The target is an N-acetyltransferase from Staphylococcus, possibly a single domain of the enzyme, and its partner is a 66-residue minibinder.

Target sequence: MNIKLVNTFDDRDLDSIYKTYHSVGWMNHNKDNIRSILKNSTHVVFALHNDKVIGVGRALSDGVFNAAIYDVIVRPEYQNLKIGSRIVNDLLEQIGDVSCIHLISTSGKLDFYRKLGFSKLKTGMAIYQSEKLKIEYTES

Starting binder: GILSFDEFADIFKEKKDAVEDEEEKERMEQIMFNVIDAKDDLDENNPTKEIEVELIGEKYRVRLER

The site on the target centers on helical P76, E77 and Y78 and the following loop, Q79 to K82. Beside them lie H49, N50, K52 and the N-terminus. Two binder helices face this surface. All structures and binding outcomes here are predictions, with no experimental measurement behind them.

Each design edits the reference, the best binder up to that point, which is initially the starting sequence. Edited positions always belong to the binder.

## Design 1: K13->I/M32->Q/D37->S

In helix 1, K13 lies against target N80. In helix 2, M32 rests on target L81 and D37 hydrogen-bonds to target H49 and N50. Computed against the reference, the triple edit is strongly negative for binding. The variant cannot be placed reliably on the target, and the loss cannot be assigned to any one edit.

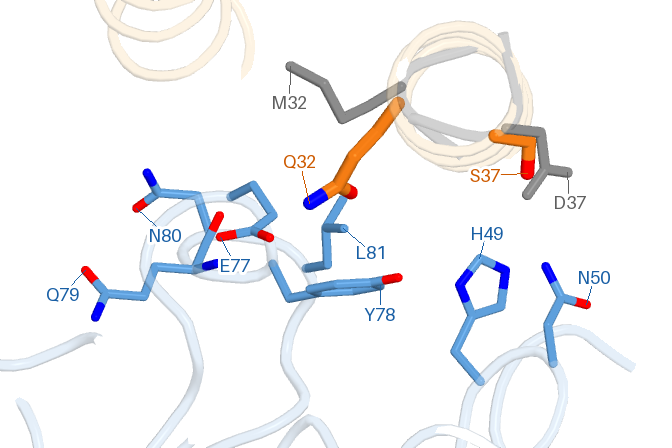
M32->Q and D37->S, overlaid on the earlier pose near target H49, N50 and L81, with old side chains gray, new ones orange and target residues blue. Dashes in these pictures mark polar contacts in a single prediction; the text goes by what most predictions agree on, which may be fewer bonds.

## Design 2: F33->T

F33, in helix 2, spans target N2, I3, H49, Y78 and L81. With threonine here, predicted affinity declines steeply, and no dependable binding position emerges. A small polar side chain probably cannot cover this largely hydrophobic patch.

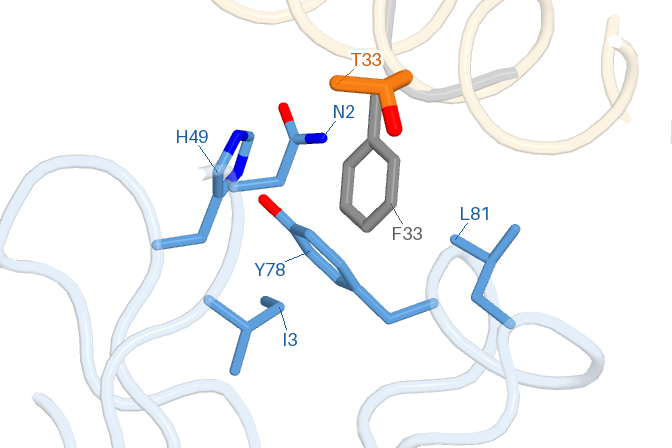
F33->T, overlaid on the earlier pose, with target I3, H49, Y78 and L81.

## Design 3: D41->A

D41, in helix 2, has no lasting contact with the target. The edit improves predicted binding and is carried forward. Alanine makes no steady contact either, so the interface offers no explanation; its greater preference for helices may help.

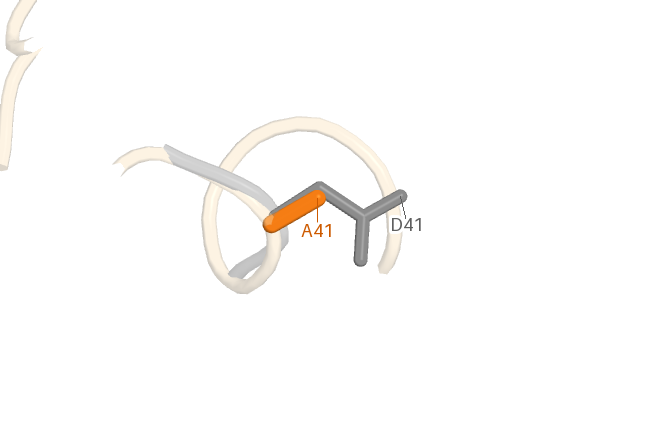
D41->A, with no target residue near enough to draw.

## Design 4: A9->V

A9, in helix 1, makes no consistent target contact. When introduced into this binder, valine improves modelled binding, and the design becomes the reference.

V9 reaches target E77, and binder K13 gains hydrogen bonds to target Q79 and the P76 backbone. Meanwhile, binder Q30 and F33 lose target N2, and F33 also leaves target H49. Valine plausibly fills a small gap and settles helix 1 against the site.

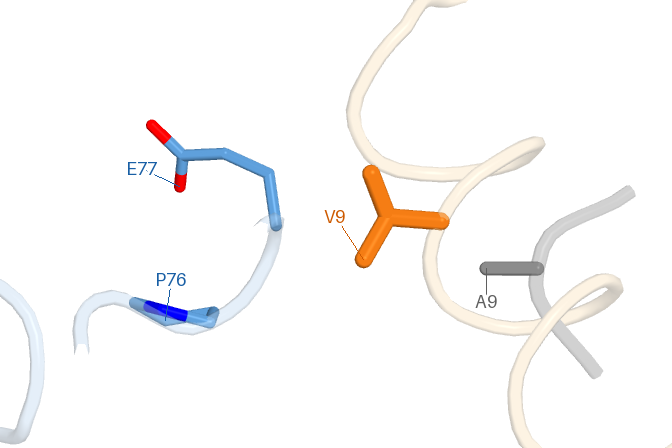
A9->V beside target P76 and E77.

## Design 5: F12->Y/F33->L/N45->D

F12, in helix 1, touches target L81, while F33 covers target I3, Y78 and L81. N45 sits in a loop without steady target contact. Benchmarked against the reference, the variant ranks far lower for predicted binding.

Y12 only grazes target Q79 to L81, L33 meets target M1 and L81, and D45 remains unengaged. Binder D17 loses a hydrogen bond to target N80, and binder M32 leaves target L81. The grip on the loop seems to loosen, though no single edit can be blamed.

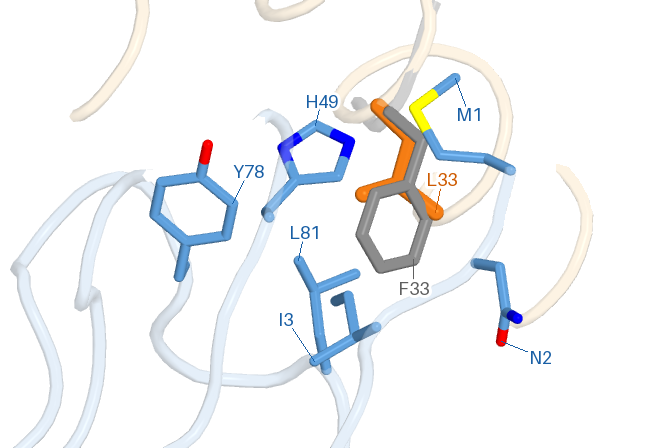
F33->L among target M1, I3, Y78 and L81.

## Design 6: F12->Y/K16->Y/F33->L

F12 and F33 start with the same contacts as before, and K16, in helix 1, hydrogen-bonds to the backbone of target N80. Together, these edits boost predicted binding, and all three join D41->A and A9->V in the reference.

Y12 now hydrogen-bonds to the target N80 backbone and lies against N80 and L81. Y16 also leans on target N80, while L33 keeps only target L81. Binder K13 adds a backbone hydrogen bond to target N80, and binder E22 regains a salt bridge to target K82. The tyrosines may cooperate in enclosing the loop. Design 5 shares two of these edits, so the contrast could reflect adding K16->Y, omitting N45->D, or both.

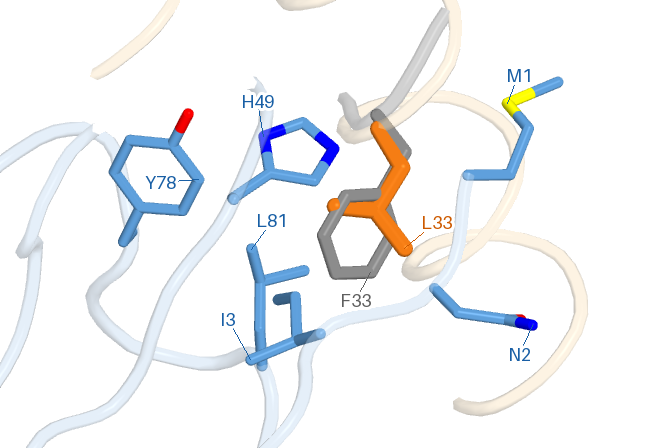
F33->L near target I3, H49, Y78 and L81.

## Design 7: Y12->E

Y12 supplies both a hydrogen bond to the target N80 backbone and a ring against N80 and L81. In the computed comparison, glutamate is negative for binding.

E12 still hydrogen-bonds to target N80, and binder Y16 picks up the backbone bond. However, the L81 contact disappears and binder K13 loses its hold on target P76. Polar bonding apparently cannot replace the ring's surface.

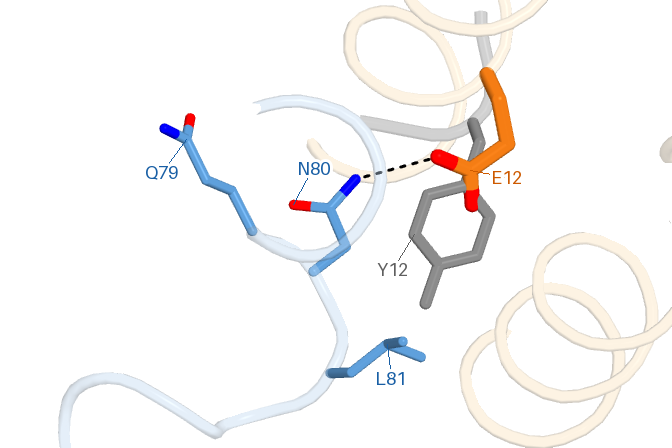
Y12->E with target Q79, N80 and L81.

## Design 8: V9->M/Y12->M/K13->V

Along helix 1, V9 touches target E77, Y12 holds target N80 and L81, and K13 bonds to target P76, Q79 and N80. Predicted affinity falls sharply from the reference, and the modelled placement is uncertain. Losing the hydroxyl and amine that bond to the target may contribute, but the edits are not separated here.

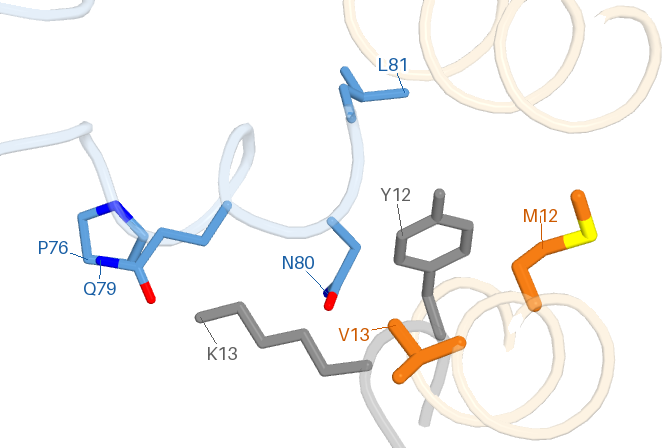
K13->V and Y12->M near target P76, Q79, N80 and L81.

## Design 9: Y16->L

Y16 lies against target N80. Leucine greatly weakens predicted binding.

L16 still touches target N80 and binder V9 gains target P76, but binder Y12 loses its contacts with target N80 and L81. Position 16 therefore seems to support its neighbor, a role the broad tyrosine ring may fill better than branched leucine.

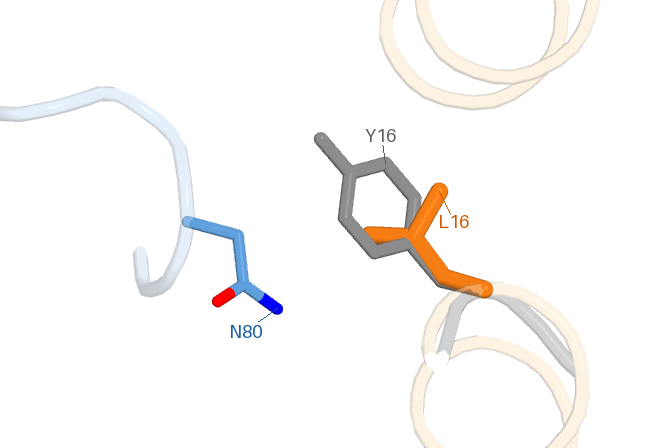
Y16->L beside target N80, with the old binder overlaid on the new pose.

## Design 10: E26->Q

E26, in helix 2, only brushes target K82. In this binder, glutamine has essentially no effect on modelled binding, and the reference is retained. Q26 is equally peripheral, which suggests that the charge here contributes little.

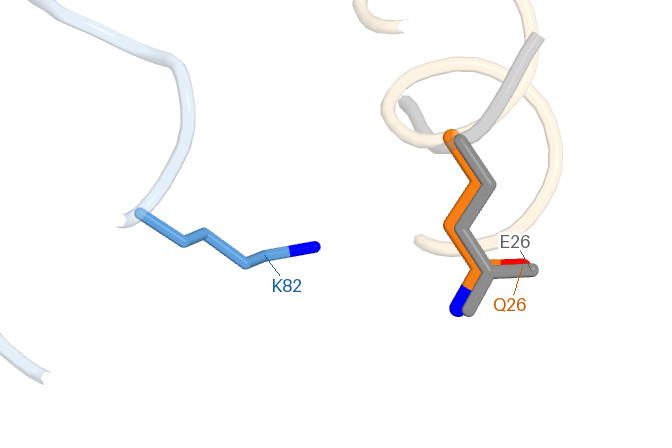
E26->Q near target K82.

## Design 11: V9->T

V9 rests against target E77. Set against the reference, the threonine variant ranks lower for predicted binding.

T9 keeps that contact, so contacts alone do not explain the decline. Threonine has valine's shape with a hydroxyl replacing a methyl, suggesting that a nonpolar surface suits this spot.

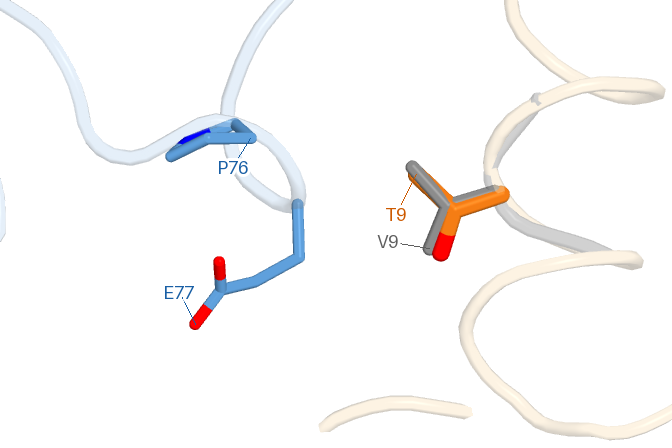
V9->T beside target P76 and E77.

## Design 12: V9->M/Y12->M/I36->T

V9 touches target E77, Y12 holds target N80 and L81, and I36, in helix 2, covers target E77 and Y78. The combination greatly reduces predicted binding and yields no trustworthy arrangement of the complex. Both methionines also appear in design 8, which casts suspicion on them, but each time a third edit could be responsible.

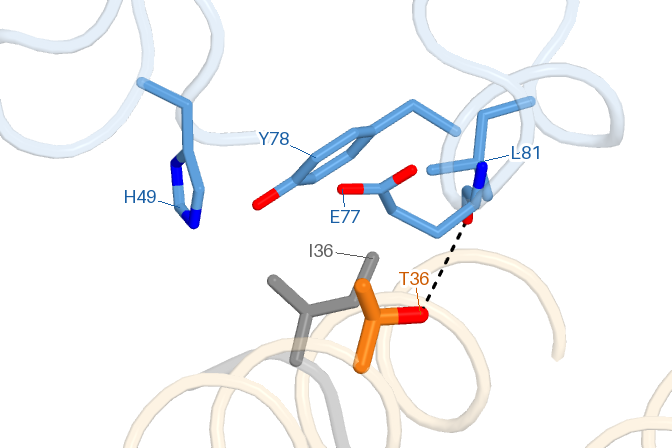
I36->T with target H49, E77, Y78 and L81.

## Design 13: I36->A

I36 sits against target E77 and Y78. Computed against the reference, alanine is strongly negative for binding.

A36 scarcely reaches either residue, and the interface rearranges. Binder M32 gains target E77, with further new contacts from V9 and Y16, but binder Y12 and K13 lose their bonds to the target backbone. Isoleucine's bulk probably helps seat both helices.

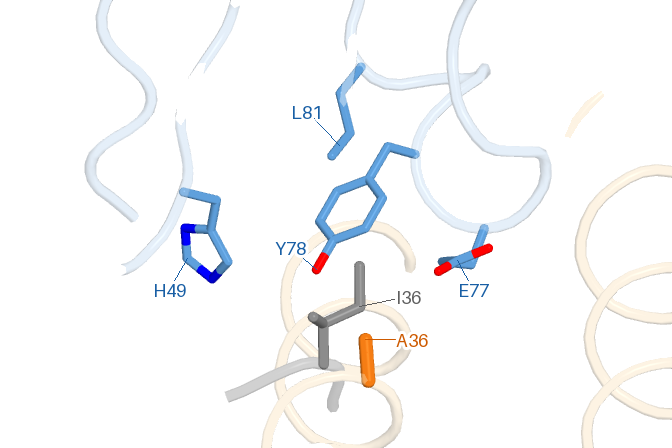
I36->A facing target E77 and Y78.

## Design 14: D37->Q

D37 hydrogen-bonds to target H49 and N50. With glutamine, predicted affinity declines from the reference.

Q37 touches target M1 instead, and binder D40 also loses its hydrogen bond to target N50. The short carboxylate appears to fit this polar cluster better than a longer, neutral amide.

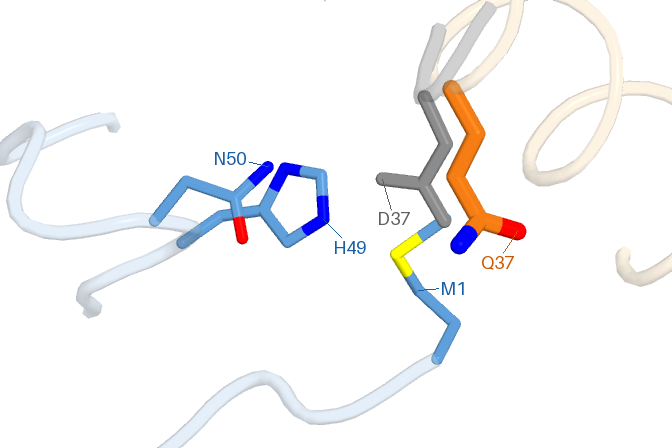
D37->Q near target M1, H49 and N50.

## Design 15: V9->H

V9 makes a compact contact with target E77. Histidine severely weakens modelled binding.

H9 keeps the contact and adds a hydrogen bond to the target E77 backbone, but binder K13 loses its bonds to target P76 and Q79. The ring likely crowds helix 1 out of position. Taken with alanine and threonine, this points to a snug space suited to a modest hydrophobic group.

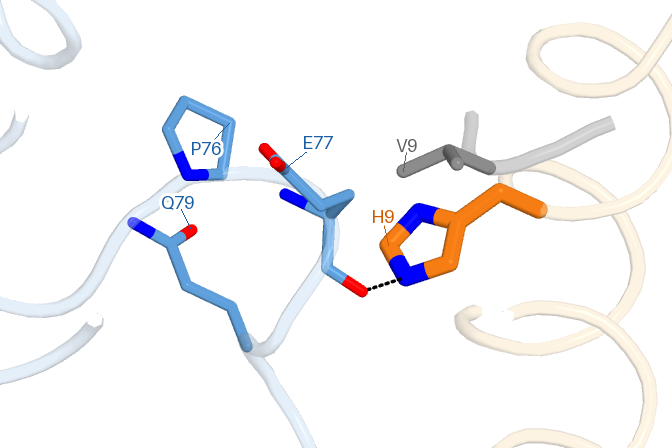
V9->H with target P76, E77 and Q79.

## Design 16: E29->Q

E29, in helix 2, lies along target L81 and K82 and forms a salt bridge with K82. Introduced here, glutamine is predicted to impair binding greatly.

Q29 keeps target L81 and bonds to the N80 backbone, but loses K82. Binder Y12 leaves target L81, and binder K13 and D17 lose hydrogen bonds to target N80. Unlike the marginal charge at position 26, this one seems to anchor the loop.

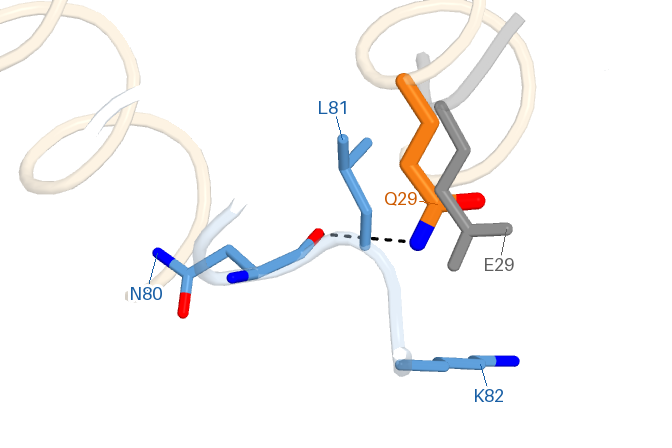
E29->Q with target N80, L81 and K82.

## Design 17: Y12->T

Y12 bonds to the target N80 backbone and covers N80 and L81. Compared with the reference, the threonine variant ranks lower for computed binding.

T12 hardly reaches target N80. As with glutamate, binder Y16 takes over the backbone bond while binder K13 loses target P76. Both results suggest that the ring helps position neighboring side chains.

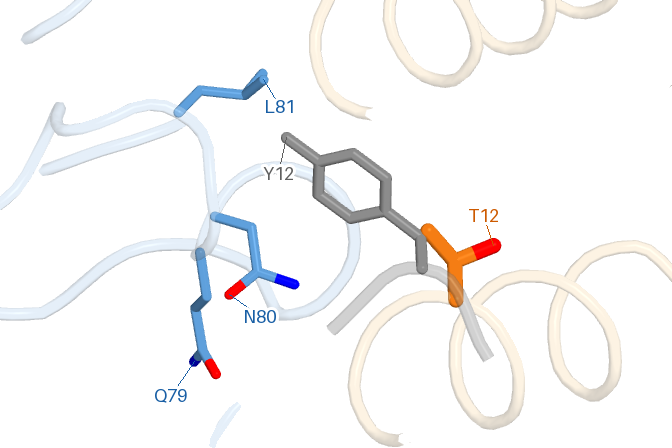
Y12->T near target Q79, N80 and L81.

## Design 18: K13->V

K13 stretches across target P76, Q79 and N80 and hydrogen-bonds to each, reaching N80 through its own backbone. Valine sharply reduces predicted binding.

V13 makes only glancing contact with target N80, and binder Y12 loses N80 and L81 as well. Lysine's length and terminal amine are probably both useful. This edit alone could account for the loss in design 8, although it does not clear the methionines.

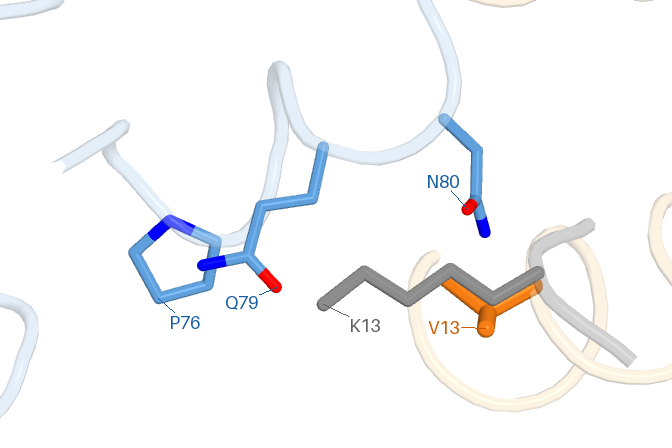
K13->V with target P76, Q79 and N80.

## Design 19: F5->Y

F5, in helix 1, rests on target E77. Computed against the reference, tyrosine is negative for binding.

Y5 retains the same contact, leaving the decline unexplained. One possibility is that the hydroxyl gives up water without gaining a partner.

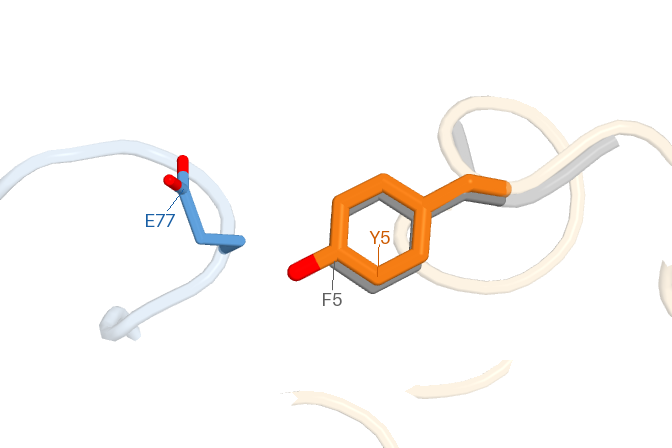
F5->Y beside target E77.

## What the target favors

The best binder is design 6, carrying A9->V/F12->Y/K16->Y/F33->L/D41->A. Its interface is modelled with confidence, and it is predicted to bind far better than the starting design.

Final binder: GILSFDEFVDIYKEKYDAVEDEEEKERMEQIMLNVIDAKDALDENNPTKEIEVELIGEKYRVRLER

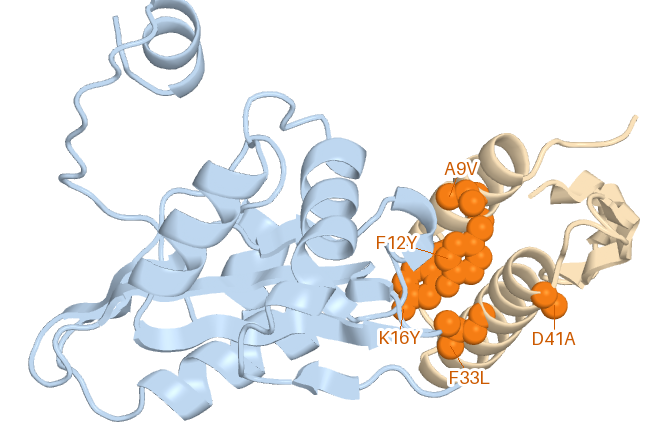
The final complex, with the target pale blue, the binder pale orange and the side chains that differ from the start as orange spheres.

The predictions favor a binder that holds the target's P76 to K82 segment between two helices. Helix 1 does best with phenylalanine at 5 and valine at 9 against target E77, tyrosines at 12 and 16 around target N80, and lysine at 13 reaching target P76 and Q79. Binder D17 adds a hydrogen bond to N80.

On helix 2, the predictions favor glutamate at 29 for target K82, a bulky hydrophobic residue at 36 over target E77 and Y78, and aspartate at 37 for target H49 and N50. Binder M32 and L33 cover target L81, though leucine's own contribution is never isolated. Binder E22 and D40 pair with target K82 and K52 but go untested. Away from the main contacts, alanine is preferred to aspartate at 41, and position 26 accepts glutamine.

The predictions disfavor shrinking positions 13 or 36, placing threonine at 33, removing the rings at 12 or 16, neutralizing 29 or 37, and adding polar groups at 5 or 9. A new hydrogen bond is a poor trade when it disturbs the shared hold of binder Y12 and K13 on the target.